A binder for this site on dihydrofolate reductase has a mixed surface to satisfy: hydrophobic side chains that need covering, exposed loop backbone that needs hydrogen-bond partners, and scattered charges of both signs. Here the binder is a nanobody. Every structure and effect on binding described below comes from computational prediction, not from laboratory testing.

Target sequence: MTEPNVTLVVAVSSNGIIGRDGGLPWHLPSDLKRFKALTLGKPVIMGRKTWASIGRPLPGRPNIVISRDANFTAEGAVVVASLEAALAEGRRLAVELGTGEVCVIGGGEIYRQAIGLADILHVTTVAAEVDGDTRFPTIDPAIFEKTVDEPLPRGEKDSHAMHFSTWRRKS

Starting nanobody: QVQLQESGGGLVQPGGSLRLSCAASGSVFRRNNMGWYRQPPGKQREWVATISRGGSTDYADSVKGRFAISRDNAKNTVYLQMNDLKPEDTAVYYCNAFNSFLDSWGQGTQVTVSS

Folding the sequences together gives this model.
Amino acid sequence: MTEPNVTLVVAVSSNGIIGRDGGLPWHLPSDLKRFKALTLGKPVIMGRKTWASIGRPLPGRPNIVISRDANFTAEGAVVVASLEAALAEGRRLAVELGTGEVCVIGGGEIYRQAIGLADILHVTTVAAEVDGDTRFPTIDPAIFEKTVDEPLPRGEKDSHAMHFSTWRRKS
Amino acid sequence: QVQLQESGGGLVQPGGSLRLSCAASGSVFRRNNMGWYRQPPGKQREWVATISRGGSTDYADSVKGRFAISRDNAKNTVYLQMNDLKPEDTAVYYCNAFNSFLDSWGQGTQVTVSS
């Protein structure tokens, strides 16, 4: 059995921003639908700040939260102390579920740690420039090959236009 | 469960003004960005405006300069001030609360701009 892939899923501004104090001002129902389709039935790994921003467990997916605070609890999620522990738990659950991958959904520090271990990146680039303090790591084209590259016209429900790309780690 | 409740819709003449309100639970409000959408007769729901947790705003081109979104964190309420209303602004207006992973919607309030 092939070890489950590590997949990063992210929405990022055109200038590379994934987070800022006060939140990002875009709403993209089309991207929320795609995010659900990419992650449903699969383990999802996130940091404590991302967990807090969601406000509840994402339904239909095992939720794994990374926190070094031994007193931290998250009802409806498995709490682990490190990315390594999160990937171990996520891969174990992926095997049990038969899904073939584990998804990393943020935030910035978790993405920075995880990109070196990632097999697949699903990136939604939002047509917005944002002043912010958290960036997605640079995708190195020597390491990752873009296998999907499609502009997504702004749907009437989306606040902004998007561009979707999938990157796969080169063999 | 998220609950969002819109109010303030009604009938108004072209050139008139209305202020829409949307109340949310405190935990939903603090965690989320807020937005307004509208559904004109016979059309799909379309984006109008968003306001982030920190107060940053953005608007659809069709309403820039006429509409203003604001939030009152003490009252857990988001507002849409609509000025210089035109017949094409006629729609059901929906409030929503959203983040990068989930969204929630109100039931809507009717705005009709007619002479």

Numbering runs sequentially along each chain, without antibody conventions. Each candidate is built on and compared with the working design, the best so far.

## Asp103 to Met

The first edit changes Asp103 in the binder's CDR3 to Met. The aspartate hydrogen-bonds to target His27 and rests against both it and Leu32. Predicted binding is weaker, and the edit is dropped. No reliable pose emerges, so we can only guess that a long, nonpolar side chain suits this partly polar spot less well.

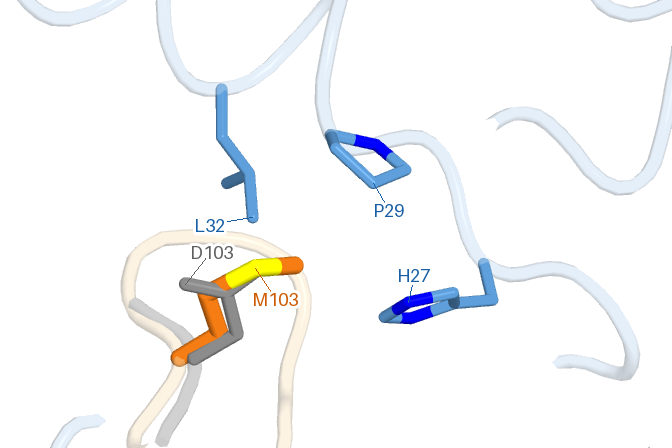
Asp103 to Met near target His27, Pro29 and Leu32, with the old side chain gray, the new one orange and target residues blue. Throughout, dashed lines are the polar contacts of just the one model drawn; the text counts only contacts that most of the models share.

## Phe98 to Tyr, Asn99 to Leu

Two CDR3 neighbours change together: Phe98, which lies against target Trp26 and His27, becomes Tyr, and Asn99, which hydrogen-bonds to the backbone of target Ser53, becomes Leu. The pair underperforms in silico and is discarded. The complex is too uncertain to read, and this candidate alone cannot separate the edits.

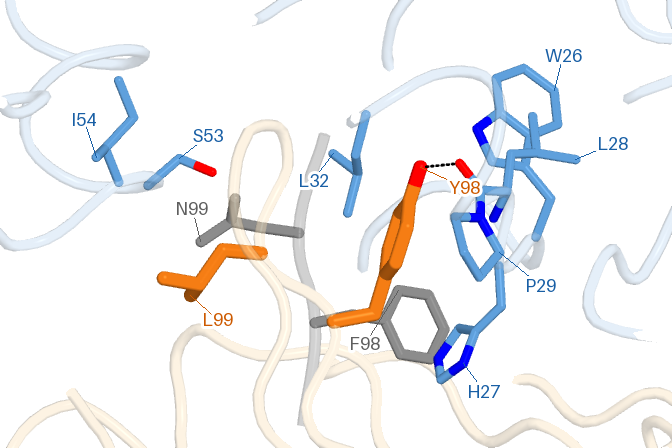
Phe98 to Tyr and Asn99 to Leu, with target Trp26 to Pro29, Leu32, Ser53 and Ile54.

## Phe98 to Tyr

Now Phe98 to Tyr is made alone, on the ring touching target Trp26 and His27. Predicted binding is much stronger, and this becomes the working design. Tyrosine keeps those contacts, reaches target Leu28 and Leu32, and hydrogen-bonds to the Leu28 backbone, probably anchoring the ring through its hydroxyl. Nearby, target His27 trades hydrogen bonds with binder Tyr37 and Asp103 for one with binder Thr50. Leu99 now looks like the previous candidate's problem.

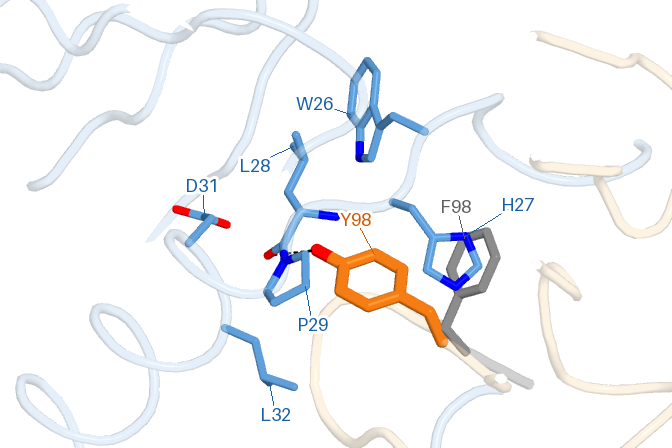
Phe98 to Tyr beside target Trp26, His27, Leu28 and Leu32.

## Ser100 to Gly

Ser100 in CDR3, which only grazes target Trp26, Leu32 and Phe35, becomes Gly. The modelled interaction gets stronger, so the edit stays. Glycine merely brushes target Leu32, and binder Arg31 loses its contact with target Gly55. The contacts do not explain the gain; perhaps extra backbone freedom lets the loop settle.

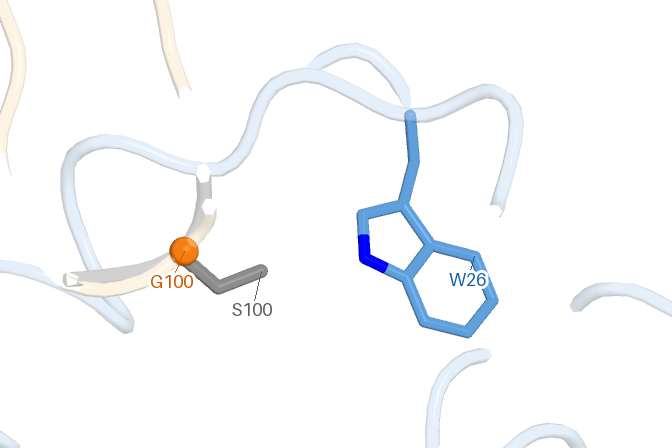
Ser100 to Gly near target Trp26.

## Tyr98 to Phe, Asp103 to Glu

Binder Tyr98, bonded to the backbone of target Leu28, reverts to Phe, while Asp103, resting on target Leu32, lengthens to Glu. This candidate underperforms badly in silico and is set aside. Both side chains keep their packing partners, but the bond to Leu28 disappears. That fits the earlier preference for tyrosine, although Glu103 may contribute.

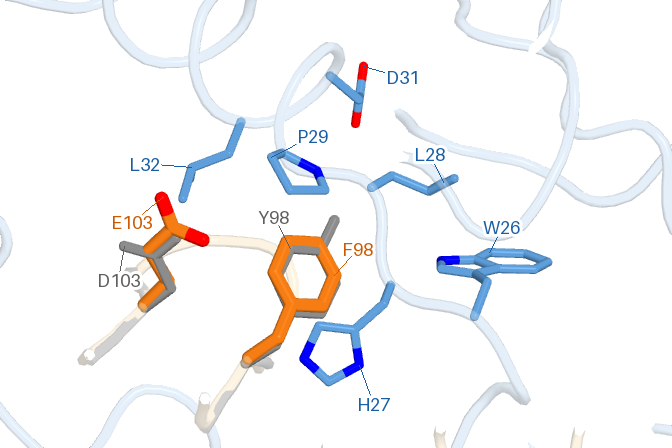
Tyr98 to Phe and Asp103 to Glu, with target Trp26 to Pro29, Asp31 and Leu32.

## Gly100 to Pro

Binder Gly100, in faint contact with target Leu32, becomes Pro. The edit is predicted to be harmful, and glycine remains. Proline only skims target Leu32 and Phe35, while neighbouring binder Asn99 loses a hydrogen bond to the backbone of target Ile54. With both serine and proline trailing glycine, this position seems to want flexibility or minimal bulk.

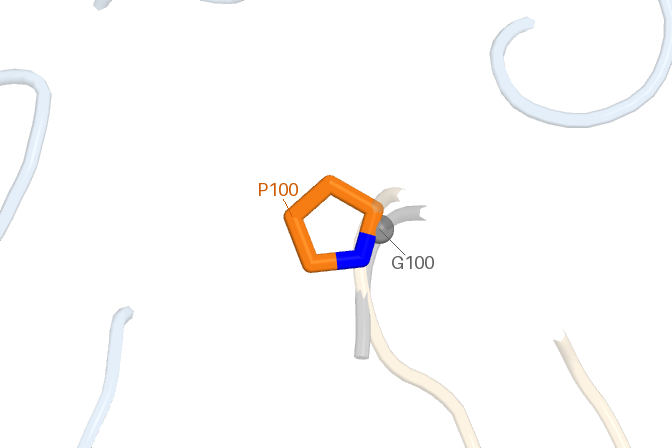
Gly100 to Pro, with no target residue close enough to be drawn.

## Asn99 to Tyr

Binder Asn99, hydrogen-bonded to the backbone of target Ser53 and Ile54, becomes Tyr. Predicted binding is far weaker, and the edit is rejected. Tyrosine instead bonds to the backbone of target Ala52 and leans on Gly55. The whole pose shifts, and binder Asn33 loses its bonds to the backbone of target Leu24 and Trp26. The ring probably cannot fit without displacing the nanobody.

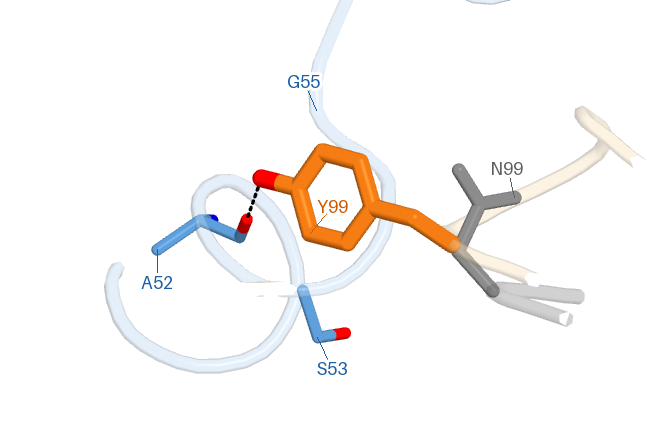
Asn99 to Tyr near target Ala52, Ser53 and Gly55, with the old binder laid onto the new pose.

## Tyr98 to Lys

Lysine replaces binder Tyr98, which nestles among target Trp26, His27, Leu28 and Leu32. The modelled interaction gets much weaker, so tyrosine stays. There is no trustworthy pose, but a flexible, charged chain is plausibly a poor substitute for a ring among these largely nonpolar neighbours.

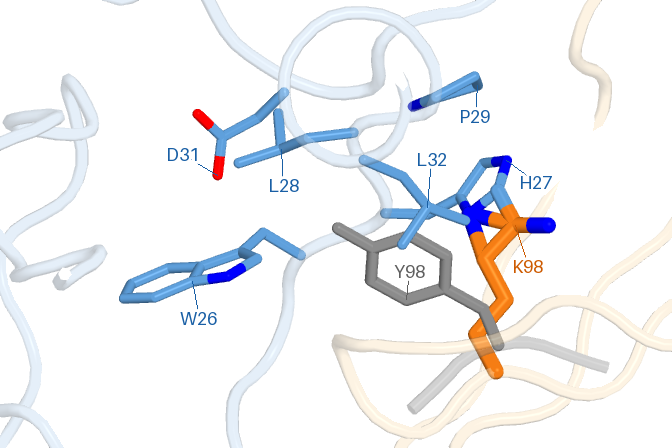
Tyr98 to Lys beside target Trp26, His27, Leu28 and Leu32.

## Asp58 to Ile, Leu102 to Glu

Asp58 in CDR2, by now hardly touching target His160, becomes Ile. Leu102 in CDR3, lying against target Ile54, Arg56 and Leu58, becomes Glu. Together they outperform the working design by a wide margin in silico, and both are carried forward. Glu102 forms a salt bridge with target Arg56 and still contacts Leu58, while Ile58 lightly brushes target Pro25, Trp26, Ser159 and His160. The charge pairing is an attractive explanation, but neither edit is tested alone.

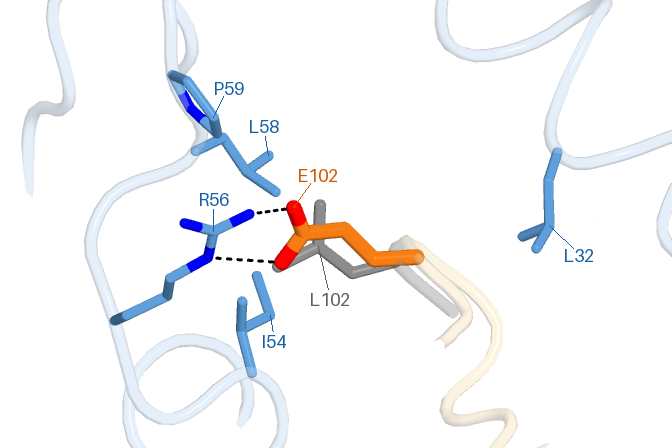
Leu102 to Glu among target Ile54, Arg56 and Leu58.

## Arg53 to Ser, Phe101 to Ile

Arg53 in CDR2, which touches target Gly22 and bonds to it backbone to backbone, becomes Ser. Phe101 in CDR3, seated among target Phe35, Thr50, Ile54 and Ile105, becomes Ile. Predicted binding is essentially unchanged, and the working design stands. Ser53 preserves the backbone bond and adds bonds to the backbone of target Gly22 and Gly23. Ile101 contacts target Phe35, Ile54 and Leu58. Both edits may be tolerated, or their effects may cancel.

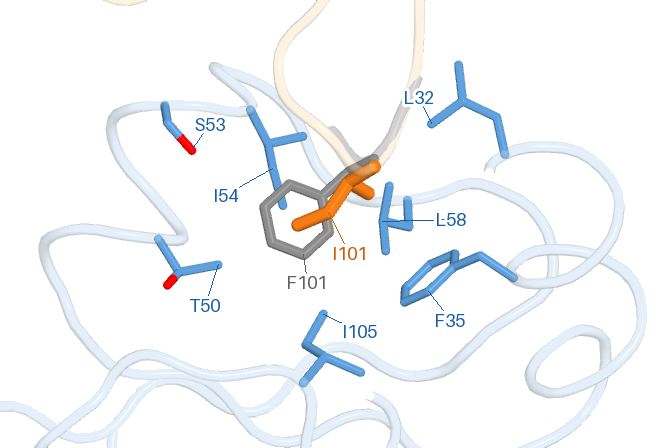
Phe101 to Ile among target Phe35, Thr50, Ile54, Leu58 and Ile105.

## Phe101 to Pro

Next, binder Phe101 becomes Pro, in the pocket lined by target Phe35, Thr50, Ile54 and Ile105. The edit is predicted to be very harmful and is abandoned. No dependable pose results. Proline probably reaches too little of the pocket and constrains the loop as well.

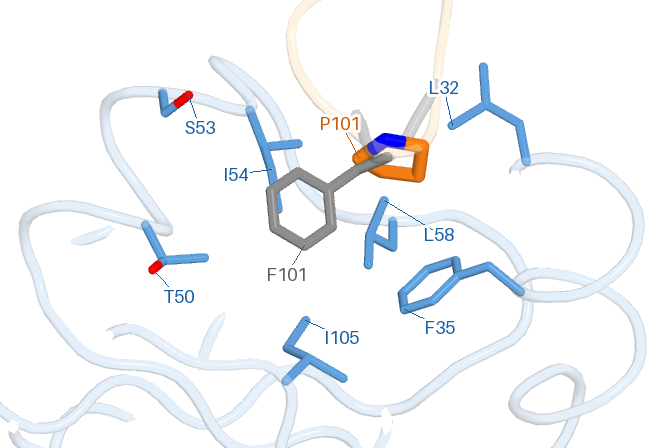
Phe101 to Pro among target Phe35, Thr50, Ile54 and Ile105.

## Gly35 to Leu

Gly35 in the binder's CDR1, scarcely touching target His27, becomes Leu. The candidate underperforms severely in silico and is not kept. Leucine does press against His27, which regains hydrogen bonds with binder Tyr37 and Asp103. However, binder Asn33 loses its bond to the backbone of target Trp26, and Tyr37 leaves target Pro29. The added bulk seems to disturb how this target loop sits.

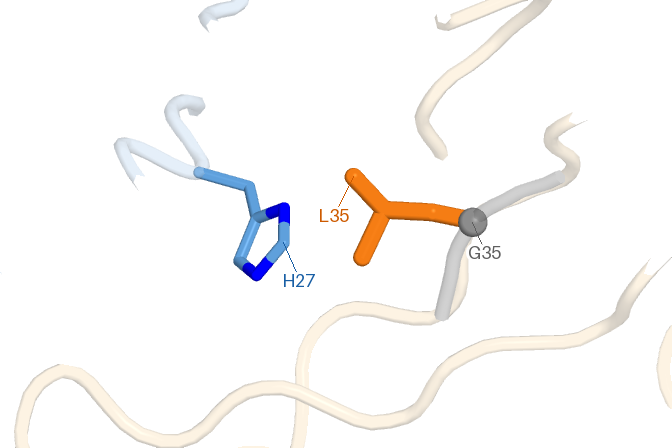
Gly35 to Leu beside target His27.

## Tyr98 to Phe, Asn99 to Tyr

Binder Tyr98, with its bond to the backbone of target Leu28, becomes Phe, and Asn99, now only lightly touching target Ser53 and Ile54, becomes Tyr. Predicted binding is far weaker, and neither edit is retained. The pose is unresolved, so blame cannot be divided, though earlier comparisons disfavor both residues.

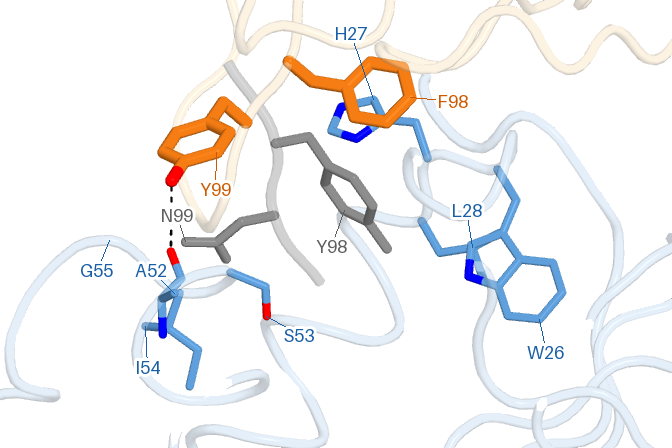
Tyr98 to Phe and Asn99 to Tyr, with target Trp26 to Leu28 and Ala52 to Gly55.

## Ser52 to Arg

Ser52 in CDR2, hydrogen-bonded to the backbone of target Gly22, becomes Arg. The modelled interaction gets much weaker, leaving serine in place. Arginine bonds to the backbone of target Asp21, Gly22 and Gly23 and touches Leu24 and Pro25, but its charge comes close to target Arg20. Repulsion, perhaps with crowding, likely outweighs the added contacts.

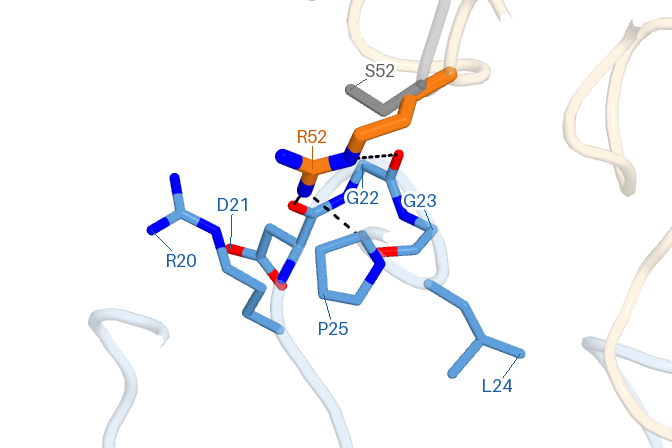
Ser52 to Arg against target Arg20 to Pro25.

## Phe101 to Trp

Binder Phe101, surrounded by target Phe35, Thr50, Ile54 and Ile105, grows to Trp. The edit is predicted to be harmless but offers no clear gain, so phenylalanine stays. Tryptophan contacts target Phe35, Thr50, Ser53 and Ile54 and hydrogen-bonds to the Ile105 backbone. The pocket apparently accommodates a larger ring without rewarding it.

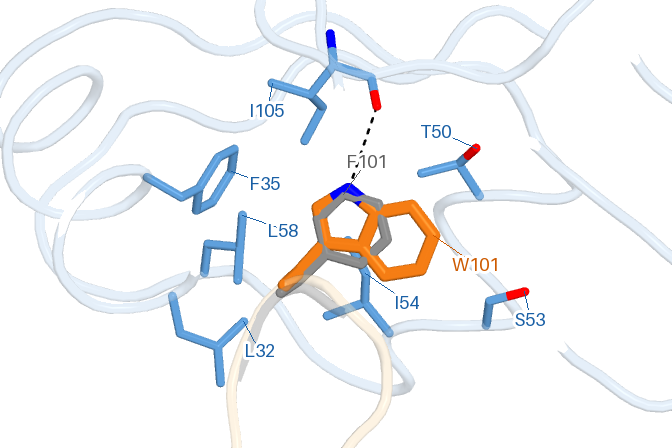
Phe101 to Trp among target Phe35, Thr50, Ser53, Ile54 and Ile105.

## What the target wants

The best design carries Asp58 to Ile, Phe98 to Tyr, Ser100 to Gly and Leu102 to Glu. Its predicted binding is much stronger than the starting nanobody's, and its interface is modelled with confidence.

Final sequence: QVQLQESGGGLVQPGGSLRLSCAASGSVFRRNNMGWYRQPPGKQREWVATISRGGSTIYADSVKGRFAISRDNAKNTVYLQMNDLKPEDTAVYYCNAYNGFEDSWGQGTQVTVSS

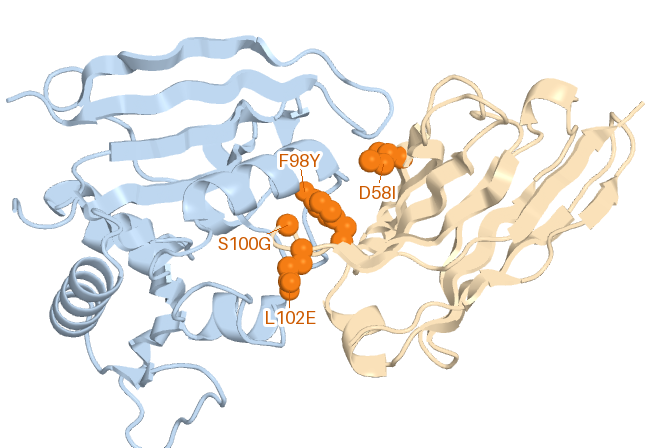
The final complex, with the target pale blue, the binder pale orange and side chains that differ from the start as orange spheres.

The predictions favor an interface centred on CDR3. They prefer tyrosine at binder position 98, covering the target's Trp26 to Leu32 region and bonding to its backbone, and a substantial hydrophobic side chain at 101, with Phe and Trp about equal. Between them, compact, polar Asn99 and flexible Gly100 do best. Glu102 opposite target Arg56 is favored together with Ile58, and Asp103 is worth keeping.

Around this core, binder Asn33 and residues 52 to 54 bond to the target's loop backbone, Thr50 and Asn96 bond to target His27, and framework Tyr37 and Trp47 meet the loop around target Lys157. The predictions argue against bulk at binder positions 35 and 99, proline at 100 or 101, lysine at 98, methionine at 103, and arginine at 52, close to the target's own Arg20.